# Side-chain swaps in a nanobody against LBJ_3002

The starting design was a 120-residue nanobody (VHH), modelled against the nucleoid-associated protein LBJ_3002 from Leptospira borgpetersenii serovar Hardjo-bovis. Every structure and binding outcome here came from computation, not experiment.

Target sequence: MLDKIKNLSELLSNMGALREKMEDVKKRIASIRVVGDAGAGMVTVTATGEGQIINVFINKQLFDSDDNKMLEDLVMAATNDALKKAKEATAYEFQAASGGLDFSEISKMFGGNFG

Starting design: QLQLVESGGGLVQAGGSLRLSCTASGFPRVMGWFRQGPGKEREFVASILRNNGQTYYADSVKGRFTISRDNAKNTLYLQMNSLKSEDTAVYYCAASRRYYITTEGFYNYWGKGTRVTVSS

Backbone model:
């Protein structure tokens, strides 16, 4: 009976700590900024860790070229590059935050019922 | 390979201003500033892109700090105005060959840091 009460108290404490860590990770992810580029920087696109595009830059020479197809292609390429980098930076932040809590340790913490 | 040397740190009164400099031995795609206060984790402050000069700022410094770069001198600046006691930290110049802006783990090159102390 005492061991079950202790285990419940430890479980509740661990759940509180995990929730705080996950909220910190969410905040860190929202603060992530990355830049995708194409055409040697003629187009750059800024993305957040949540995958939101918040800025597009087009070099004046490219813009003035009046080549709509090239512009469209470079915007697409820079956007995809930004989204790829956002995924990489987000994965890094999640791994860094969860590196103090191994998923196997988390499973042990909740008795293997997390699922 | 890429060397970064900071200067300009010191003691300054709250509400005052200070300008940090960082000399680079090359042309990195991203240059920026991070800081580590007493007992705190290192945090992003500001960065600037080589190709178009676009800047990014942490919310805690936006409107008070200005990052700039002199491409001819390979020198990065951080103008710090309206300084507060919470701005006390070691400030690090950092650079990345890739376009990761705020995530310190993707910055490949780091200076030794310069100390800024803001007194009340």
């Amino acid at each position: 009976m005492l061991d079950k009460i202790k285990n419940l108290s430890e479980l509740l404490s661990n759940m509180g700590a995990l929730r705080e860590k996950m909220e910190d990770v969410k905040k860190r992810i929202a603060s992530i900024r990355v830049v995708g580029d194409a055409g040697a920087g003629m187009v750059t696109v800024t993305a957040t860790g949540e995958g939101q595009i918040i800025n597009v830059f087009i070099n004046k020479q490219l813009f003035d070229s009046d080549d709509n197809k090239m512009l469209e292609d470079l915007v697409m390429a820079a956007t995809n590059d930004a989204l790829k980098k956002a995924k990489e930076a987000t994965a890094y932040e999640f791994q860094a935050a969860s590196g103090g809590l191994d998923f196997s340790e988390i499973s042990k913490m909740f008795g293997g019922n997390f699922g | 390979q890429l060397q970064l040397v900071e200067s300009g740190g010191g003691l300054v009164q709250a509400g005052g201003s200070l300008r940090l400099s960082c000399t680079a031995s090359g042309f990195p795609r991203v240059m920026g500033w991070f800081r580590q206060g007493p007992g705190k984790e290192r945090e992003f402050v500001a960065s600037i892109l080589r190709n178009n000069g676009q800047t990014y700022y942490a919310d805690s410094v936006k409107g008070r700090f200005t990052i700039s770069r002199d491409n001819a001198k390979n020198t990065l600046y951080l103008q710090m105005n309206s300084l507060k006691s919470e701005d006390t930290a070691v400030y690090y110049c950092a650079a990345s060959r890739r376009y990761y802006i705020t995530t310190e783990g993707f910055y490949n090159y780091w200076g030794k840091g310069t100390r800024v102390t803001v007194s009340s």

Residues are numbered sequentially along each chain, not by an antibody scheme. The binder's CDR3 loop lay along a target strand, with Tyr99 and Ile101 hydrogen bonded, backbone to backbone, to target Val35 and Arg33. Binder Tyr100, Thr103 and Phe106 met a target helix between Lys85 and Glu93. From the CDR2 region, Leu49, Asn51, Asn52 and Tyr56 reached target Val35, Gly41, Thr44 and Thr46, respectively. Binder Glu41 and Arg98 formed salt bridges with target Arg28 and Glu88.

1. T102N/N108D was called better than the starting design in predicted binding. Binder Thr102 had rested on target Arg33 and hydrogen bonded to its backbone. Asn102 kept that bond, reached the backbone of target Ser31 and packed against Ile32. Binder position 108 had no lasting contact in either form, and the binder lost contacts from Leu49, Asn51 and Asn52. Neither swap could be credited alone, and both entered the parent, the design from which the next mutant was made.

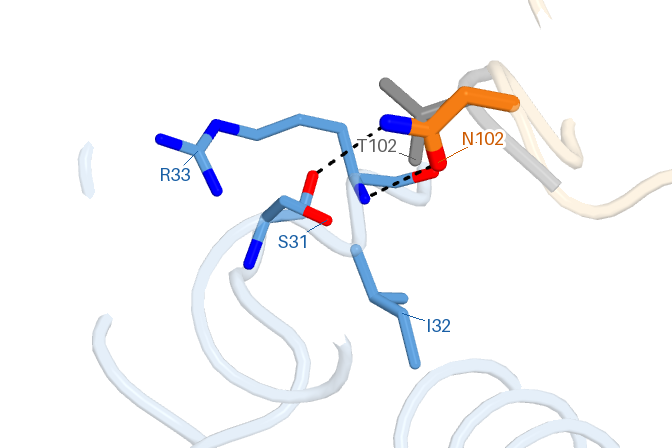
T102N near target Ser31, Ile32 and Arg33, with the old side chain gray, the new one orange and the target's residues blue. Only one of the repeated predictions is pictured each time, with dashes for its possible hydrogen bonds; the text counts only contacts that most of the models share.

2. With N51V/N102T in place, the binder was predicted to outbind the parent. Binder Asn51 had only grazed target Thr44, whereas Val51 settled against the target's loop residue Gly41. The restored Thr102 traded target Ser31 and Ile32 for packing and backbone pairing with Arg33. Binder Leu49 returned to target Val35, and Asn52 engaged target Thr44 and Phe57, suggesting that CDR2 was better seated. This mutant, still carrying Asp108, became the parent.

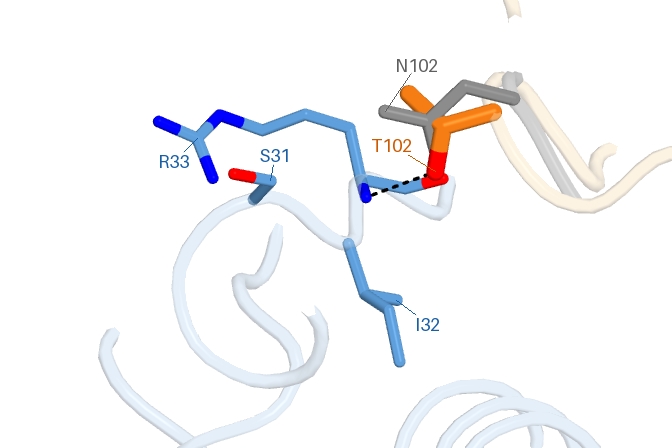
N102T beside target Ser31, Ile32 and Arg33.

3. For Y56F/T103I, the computed verdict was stabilizing for binding. Binder Phe56 lacked the hydroxyl that had bonded to target Thr46, but it lay against Arg33, Val35 and Thr46, while binder Gln54 took up a bond to that threonine. Ile103 retained threonine's contacts with target Tyr92 and Glu93 and added Ile32 and Ala89. Broader nonpolar packing plausibly outweighed the loss of binder Thr102's backbone pairing and of Phe106's contact with target Ala89. Both swaps were carried forward.

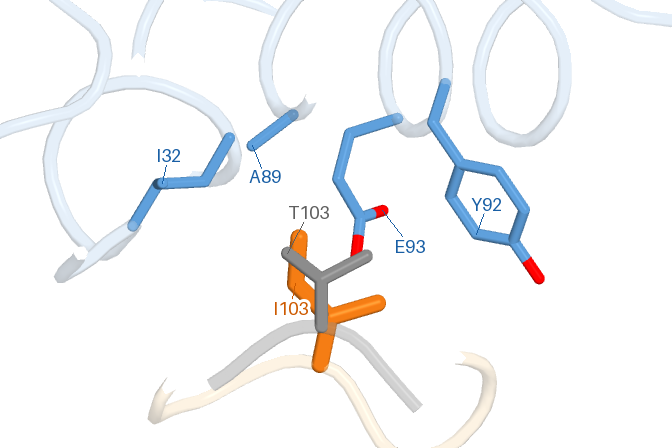
T103I among target Ile32, Ala89, Tyr92 and Glu93.

4. In terms of predicted binding, Y100H/T102N was a step backward from the parent. Binder Tyr100 had leaned on target Lys85 and hydrogen bonded to Glu88. His100 did the same, also touching target Val34 and Ala89 and bonding to the Lys85 backbone. Asn102 again reached target Ser31 and Ile32 at the expense of packing against Arg33. These contacts did not explain the decline, and the parent was kept.

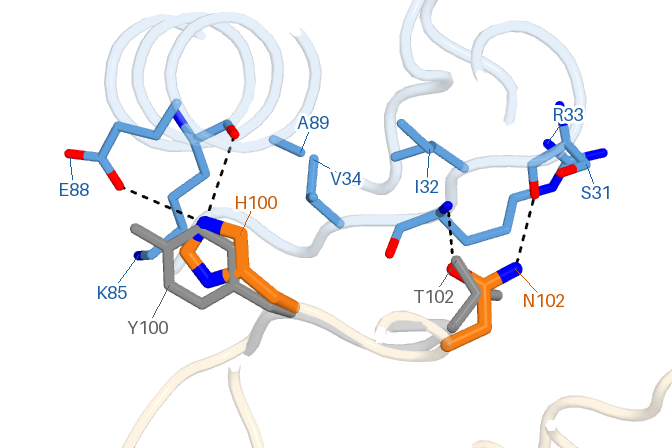
Y100H/T102N with target Ser31, Arg33, Lys85 and Glu88.

5. Against the target, Y99L/T102A was modelled as a far worse binder than the parent. Binder Leu99 preserved tyrosine's backbone pairing with target Val35 and its packing against Val35 and Asp37. Ala102, however, lost threonine's bond to the target Arg33 backbone and merely brushed Ser31 and Arg33. Alanine has no side-chain hydrogen bond to offer, which made it the likelier cause.

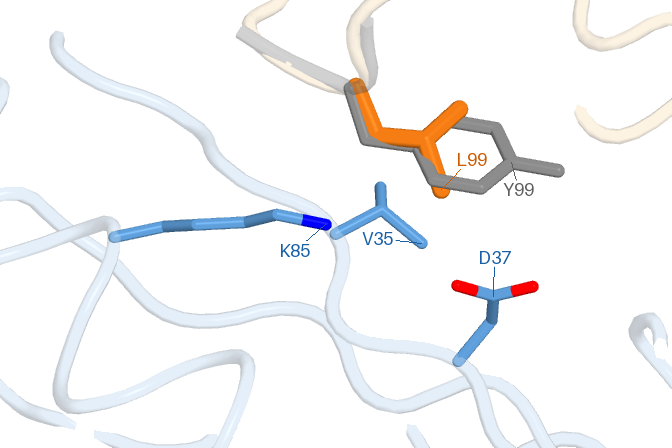
Y99L beside target Val35, Asp37 and Lys85.

6. For Y99L/I103L, the call was no real difference in predicted binding. Binder Leu99 held on to target Val35 but left Asp37, which formed a salt bridge with binder Arg29. Leu103 touched target Ala89 and Glu93 without isoleucine's reach to Ile32 and Tyr92. Since Y99L was tolerated here, the previous mutant's drop probably owed more to T102A. The parent stayed in place.

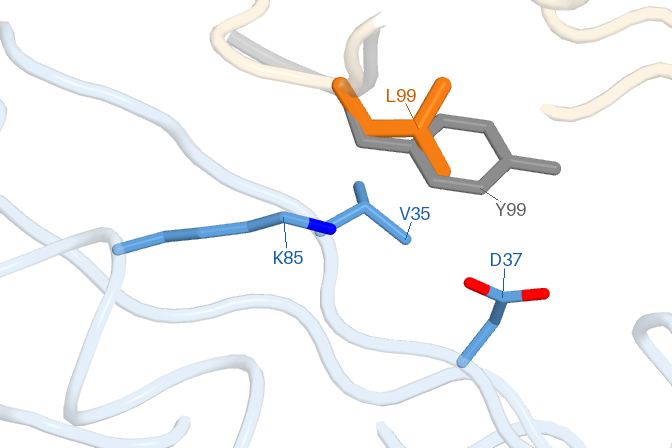
Y99L with target Val35, Asp37 and Lys85.

7. With Y100W/G105M in place, the binder was predicted to underperform the parent by a wide margin. Binder Trp100 spread over target Val34, Lys85, Glu88 and Ala89 but lacked tyrosine's hydrogen bond to Glu88. Met105 rested on target Tyr92, which glycine had scarcely reached. The bulky indole may have fitted poorly, or the loop may have needed glycine's flexibility; the added contacts alone did not account for the result.

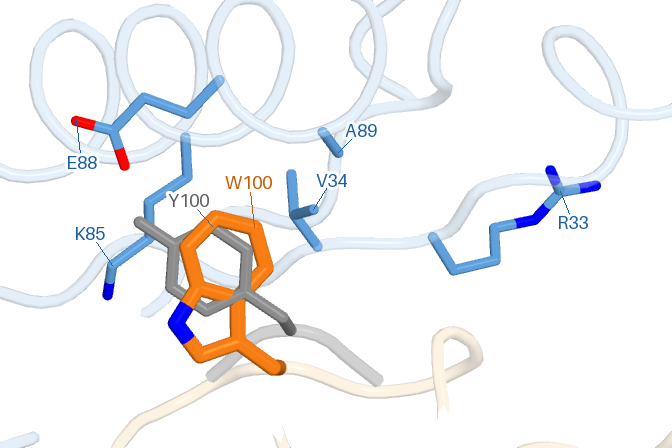
Y100W among target Val34, Lys85, Glu88 and Ala89.

8. The computed verdict on Y99D/I101A was strongly destabilizing for binding. Both binder positions kept their backbone bonds to the target strand. Asp99 gained a salt bridge with target Lys85 but gave up tyrosine's packing against Val35 and Asp37. Ala101 still touched target Arg33 but fell short of Val34 and Val35. Backbone pairing apparently needed side chains covering the strand, and a new charge pair did not compensate.

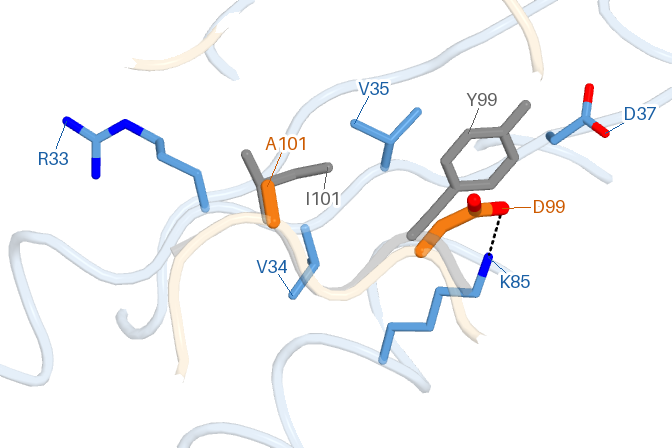
Y99D/I101A with target Arg33, Val34, Val35, Asp37 and Lys85.

9. In terms of modelled binding, V51N/T102N was a large step backward from the parent. Binder Asn51 replaced valine's packing against target Gly41 with a hydrogen bond to its backbone. Asn102 added a bond to the target Ser31 backbone and shifted its packing from Arg33 to Ile32. Polar groups must shed water to form such bonds, which may have cost more than it returned. The result agreed with mutant 2, which had made the opposite swaps.

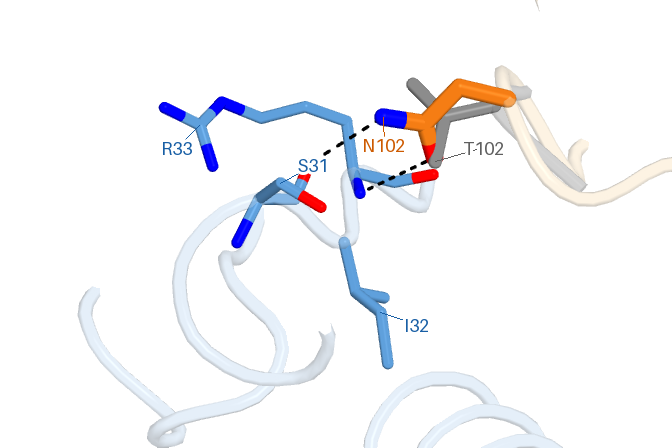
T102N beside target Ser31, Ile32 and Arg33.

10. Against the target, Y100V/T102Y was predicted to be a much poorer binder than the parent. No reliable placement emerged, so its contacts could not be read. In the parent, binder Tyr100 had reached target Lys85 and Glu88, and Thr102 had sat against target Arg33. A short valine might have missed the helix, while a large ring at binder position 102 might have crowded the strand.

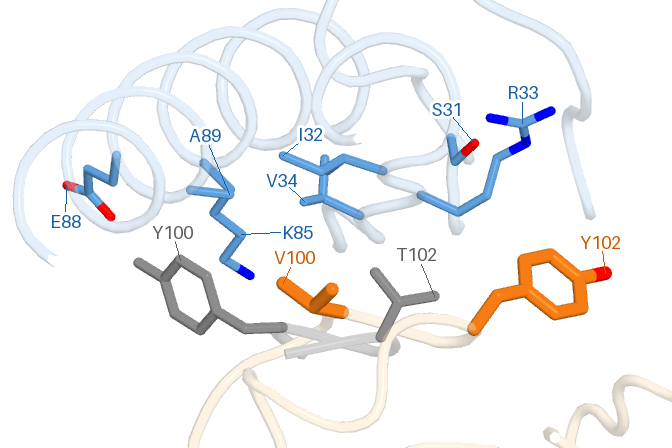
Y100V/T102Y with target Ser31, Arg33, Lys85 and Glu88.

11. N52F/Y100Q was called worse than the parent in predicted binding. Binder Phe52 kept asparagine's contact with target Phe57 and added Asn59, but lost the hydrogen bond to Thr44. Nearby, binder Val51 left target Gly41, and Gln54 switched from target Thr46 to Thr44. Gln100 preserved tyrosine's contacts with target Lys85 and Glu88, adding Val34 and a bond to the Lys85 backbone. Either the rearranged CDR2 contacts or the missing tyrosine ring could have been responsible.

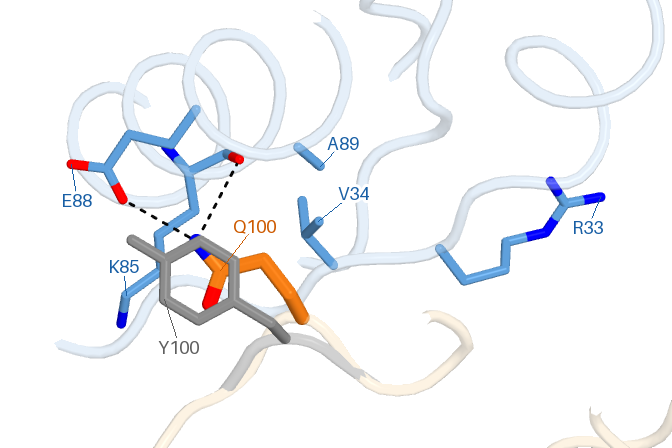
Y100Q among target Val34, Lys85, Glu88 and Ala89.

12. With V51I/F56H in place, the binder was expected to fall far short of the parent. Binder Ile51 only skimmed target Ala40, Gly41 and Thr44, where valine had packed against Gly41. His56 made glancing contact with target Val35 and Thr46 and lost phenylalanine's contact with Arg33. The smaller, more polar ring probably covered this strand surface less well, although both positions loosened together.

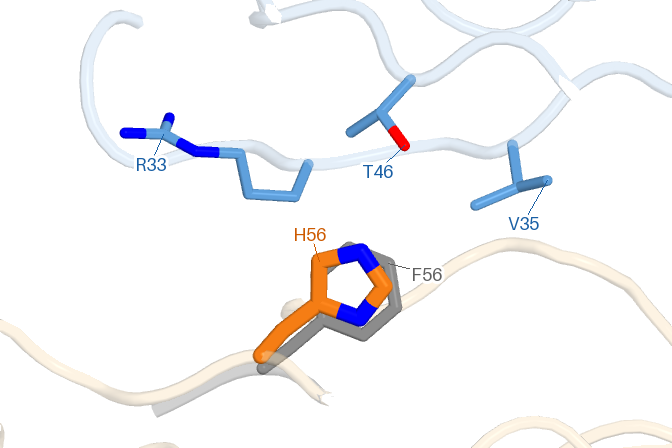
F56H beside target Arg33, Val35 and Thr46.

13. For F56Y/Y100F, the computed verdict was roughly neutral for binding. Binder Tyr56 recovered its hydrogen bond to target Thr46 and left Arg33, while binder Gln54 lost its own bond to that threonine. Phe100 could not hydrogen bond to target Glu88 but lay against Val34, Lys85, Glu88 and Ala89. Unless the swaps offset each other, the ring mattered more than the hydroxyl at both positions. The parent was retained.

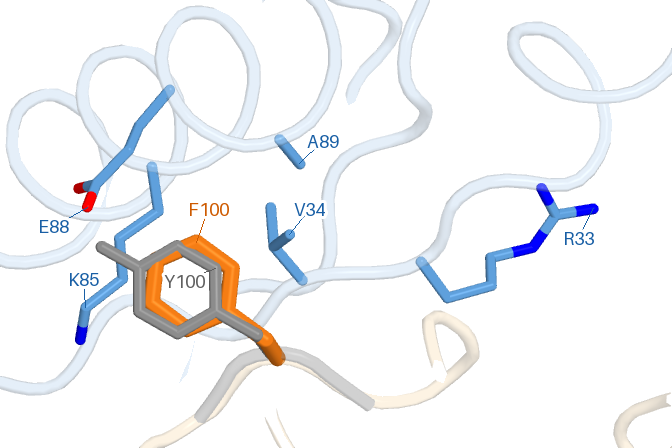
Y100F among target Val34, Lys85, Glu88 and Ala89.

14. In terms of predicted binding, N52L/Y100D was a major step down from the parent. The modelled complex was too uncertain to assign contacts. Leucine could not have reproduced binder Asn52's side-chain hydrogen bonding at target Thr44. Aspartate removed the Tyr100 ring and would have brought a negative charge near target Glu88, so repulsion was one possible cause.

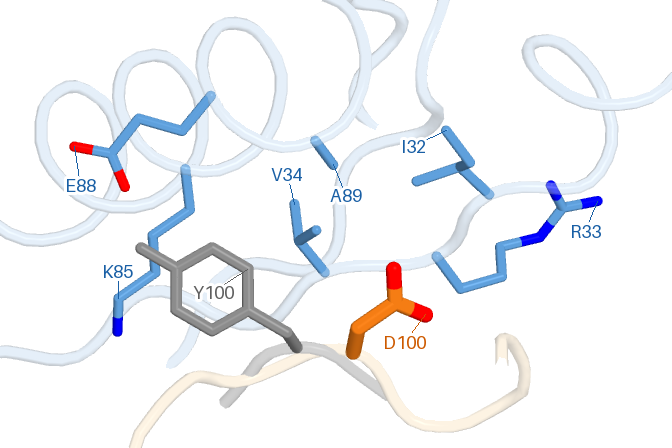
Y100D with target Val34, Lys85, Glu88 and Ala89.

15. Against the target, Y99W/T102F was computed to be a far weaker binder than the parent. It too found no dependable binding position. Binder Tyr99 and Thr102 had bonded to the target backbone at Val35 and Arg33, and enlarging both side chains may have prevented that close approach. Phenylalanine also removed the threonine hydroxyl.

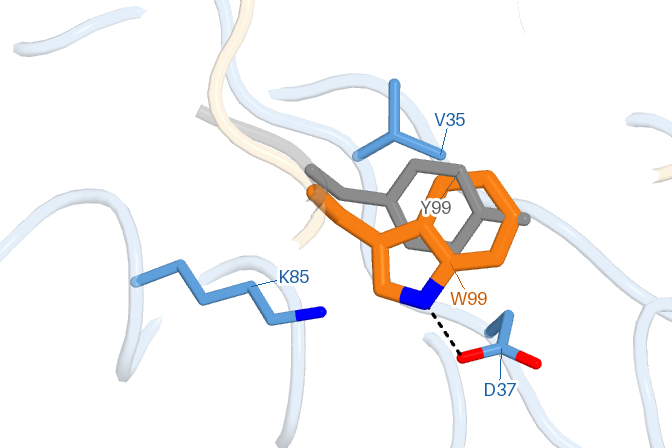
Y99W beside target Val35, Asp37 and Lys85.

16. For T102N/I103T, the call was worse predicted binding than the parent's. Binder Asn102 added target Ser31 and Ile32 to its contacts and this time stayed packed against Arg33. Thr103 kept target Tyr92 and Glu93 but lost isoleucine's contacts with Ile32 and Ala89, and binder Gln54 released target Thr46. Together with mutants 3 and 6, this suggested that binder position 103 favored a larger aliphatic side chain.

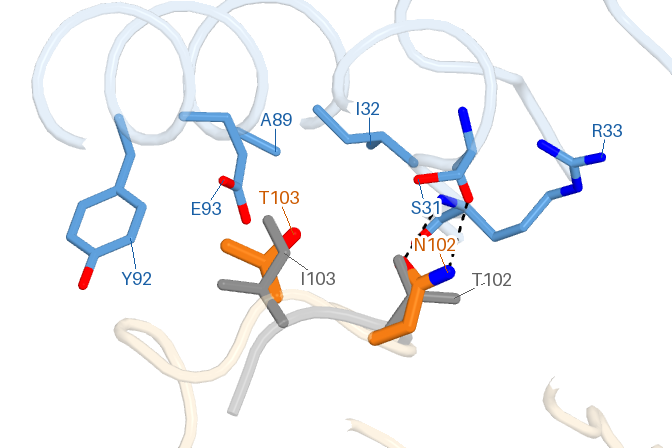
T102N/I103T with target Ser31, Ile32, Arg33, Ala89, Tyr92 and Glu93.

17. With L49D/Y99Q in place, the binder was predicted to trail the parent badly. Binder Leu49 had covered target Val35, whereas Asp49 found no consistent partner. Gln99 kept tyrosine's backbone pairing and packing with target Val35, left Asp37 and hydrogen bonded to Lys85. Binder Arg29 gained a salt bridge with target Asp37. Placing a charge beside the nonpolar valine was a plausible source of the loss, though its effect was not isolated.

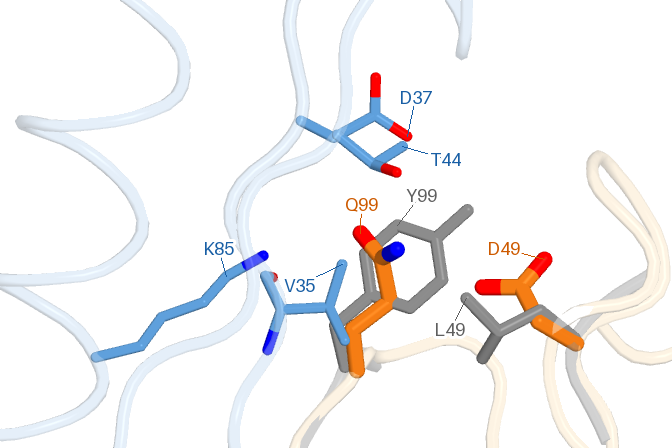
L49D/Y99Q with target Val35, Asp37, Thr44 and Lys85.

18. The computed verdict on L49N/F106L was heavily destabilizing for binding. In the parent, binder Leu49 had rested on target Val35, and Phe106 on target Tyr92. The mutant gave no trustworthy arrangement for comparison. A polar amide at the strand and a missing aromatic ring at the helix may each have weakened the packing.

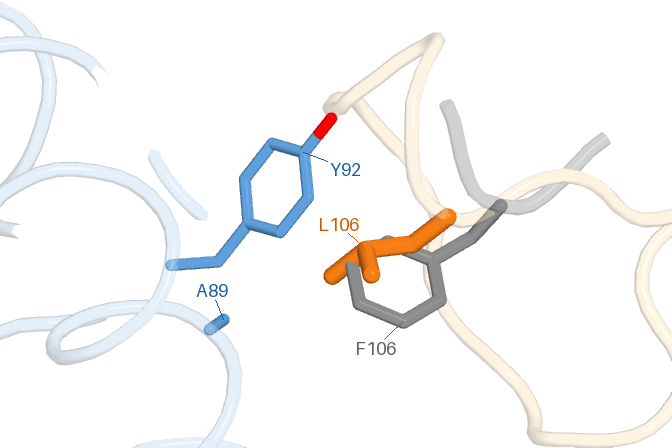
F106L beside target Ala89 and Tyr92.

The best design overall was mutant 3, which differed from the start by N51V/Y56F/T103I/N108D. Its predicted binding was far better than the starting design's, and its interface was modelled with confidence.

Final design: QLQLVESGGGLVQAGGSLRLSCTASGFPRVMGWFRQGPGKEREFVASILRVNGQTFYADSVKGRFTISRDNAKNTLYLQMNSLKSEDTAVYYCAASRRYYITIEGFYDYWGKGTRVTVSS

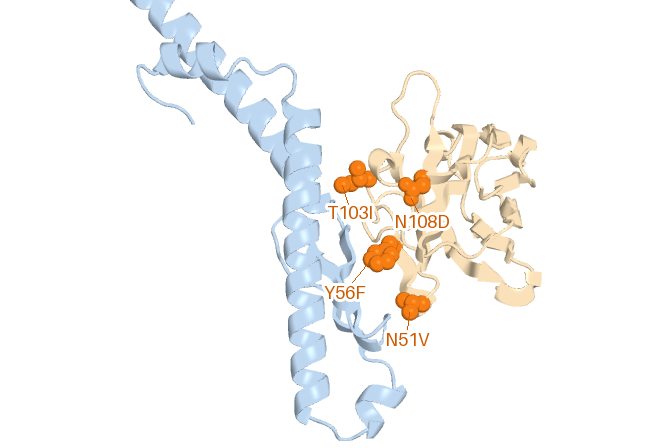
The whole final complex, with the target pale blue, the binder pale orange and the side chains that differ from the start as orange spheres.

The predictions favored a binder that paired its CDR3 backbone with target Arg33 and Val35 and covered that strand with largely nonpolar side chains. On the binder, this meant Leu49, Ile101, phenylalanine or tyrosine at 56, and tyrosine or perhaps leucine at 99. Facing the target helix, they favored tyrosine or phenylalanine at binder position 100, isoleucine or leucine at 103, and Phe106 against target Tyr92. Compact binder residues suited the edges: Val51 against target Gly41, Asn52 bonded to target Thr44, and Thr102 bonded to the target Arg33 backbone. Asparagine at binder position 102 gave mixed, mostly poorer results, and Asp108 had no visible interface role.

Because the swaps came in pairs, these preferences remained inferences. The predictions argued against polar residues at binder positions 49 and 51, histidine at 56, aspartate at 99 or 100, and alanine at 101 or 102. They also disfavored mutants with hydrophobic replacements at 52, smaller side chains at 100, tryptophan at 99 or 100, or a ring at 102. Extra hydrogen bonds and salt bridges were generally a poor trade for well-fitted nonpolar packing.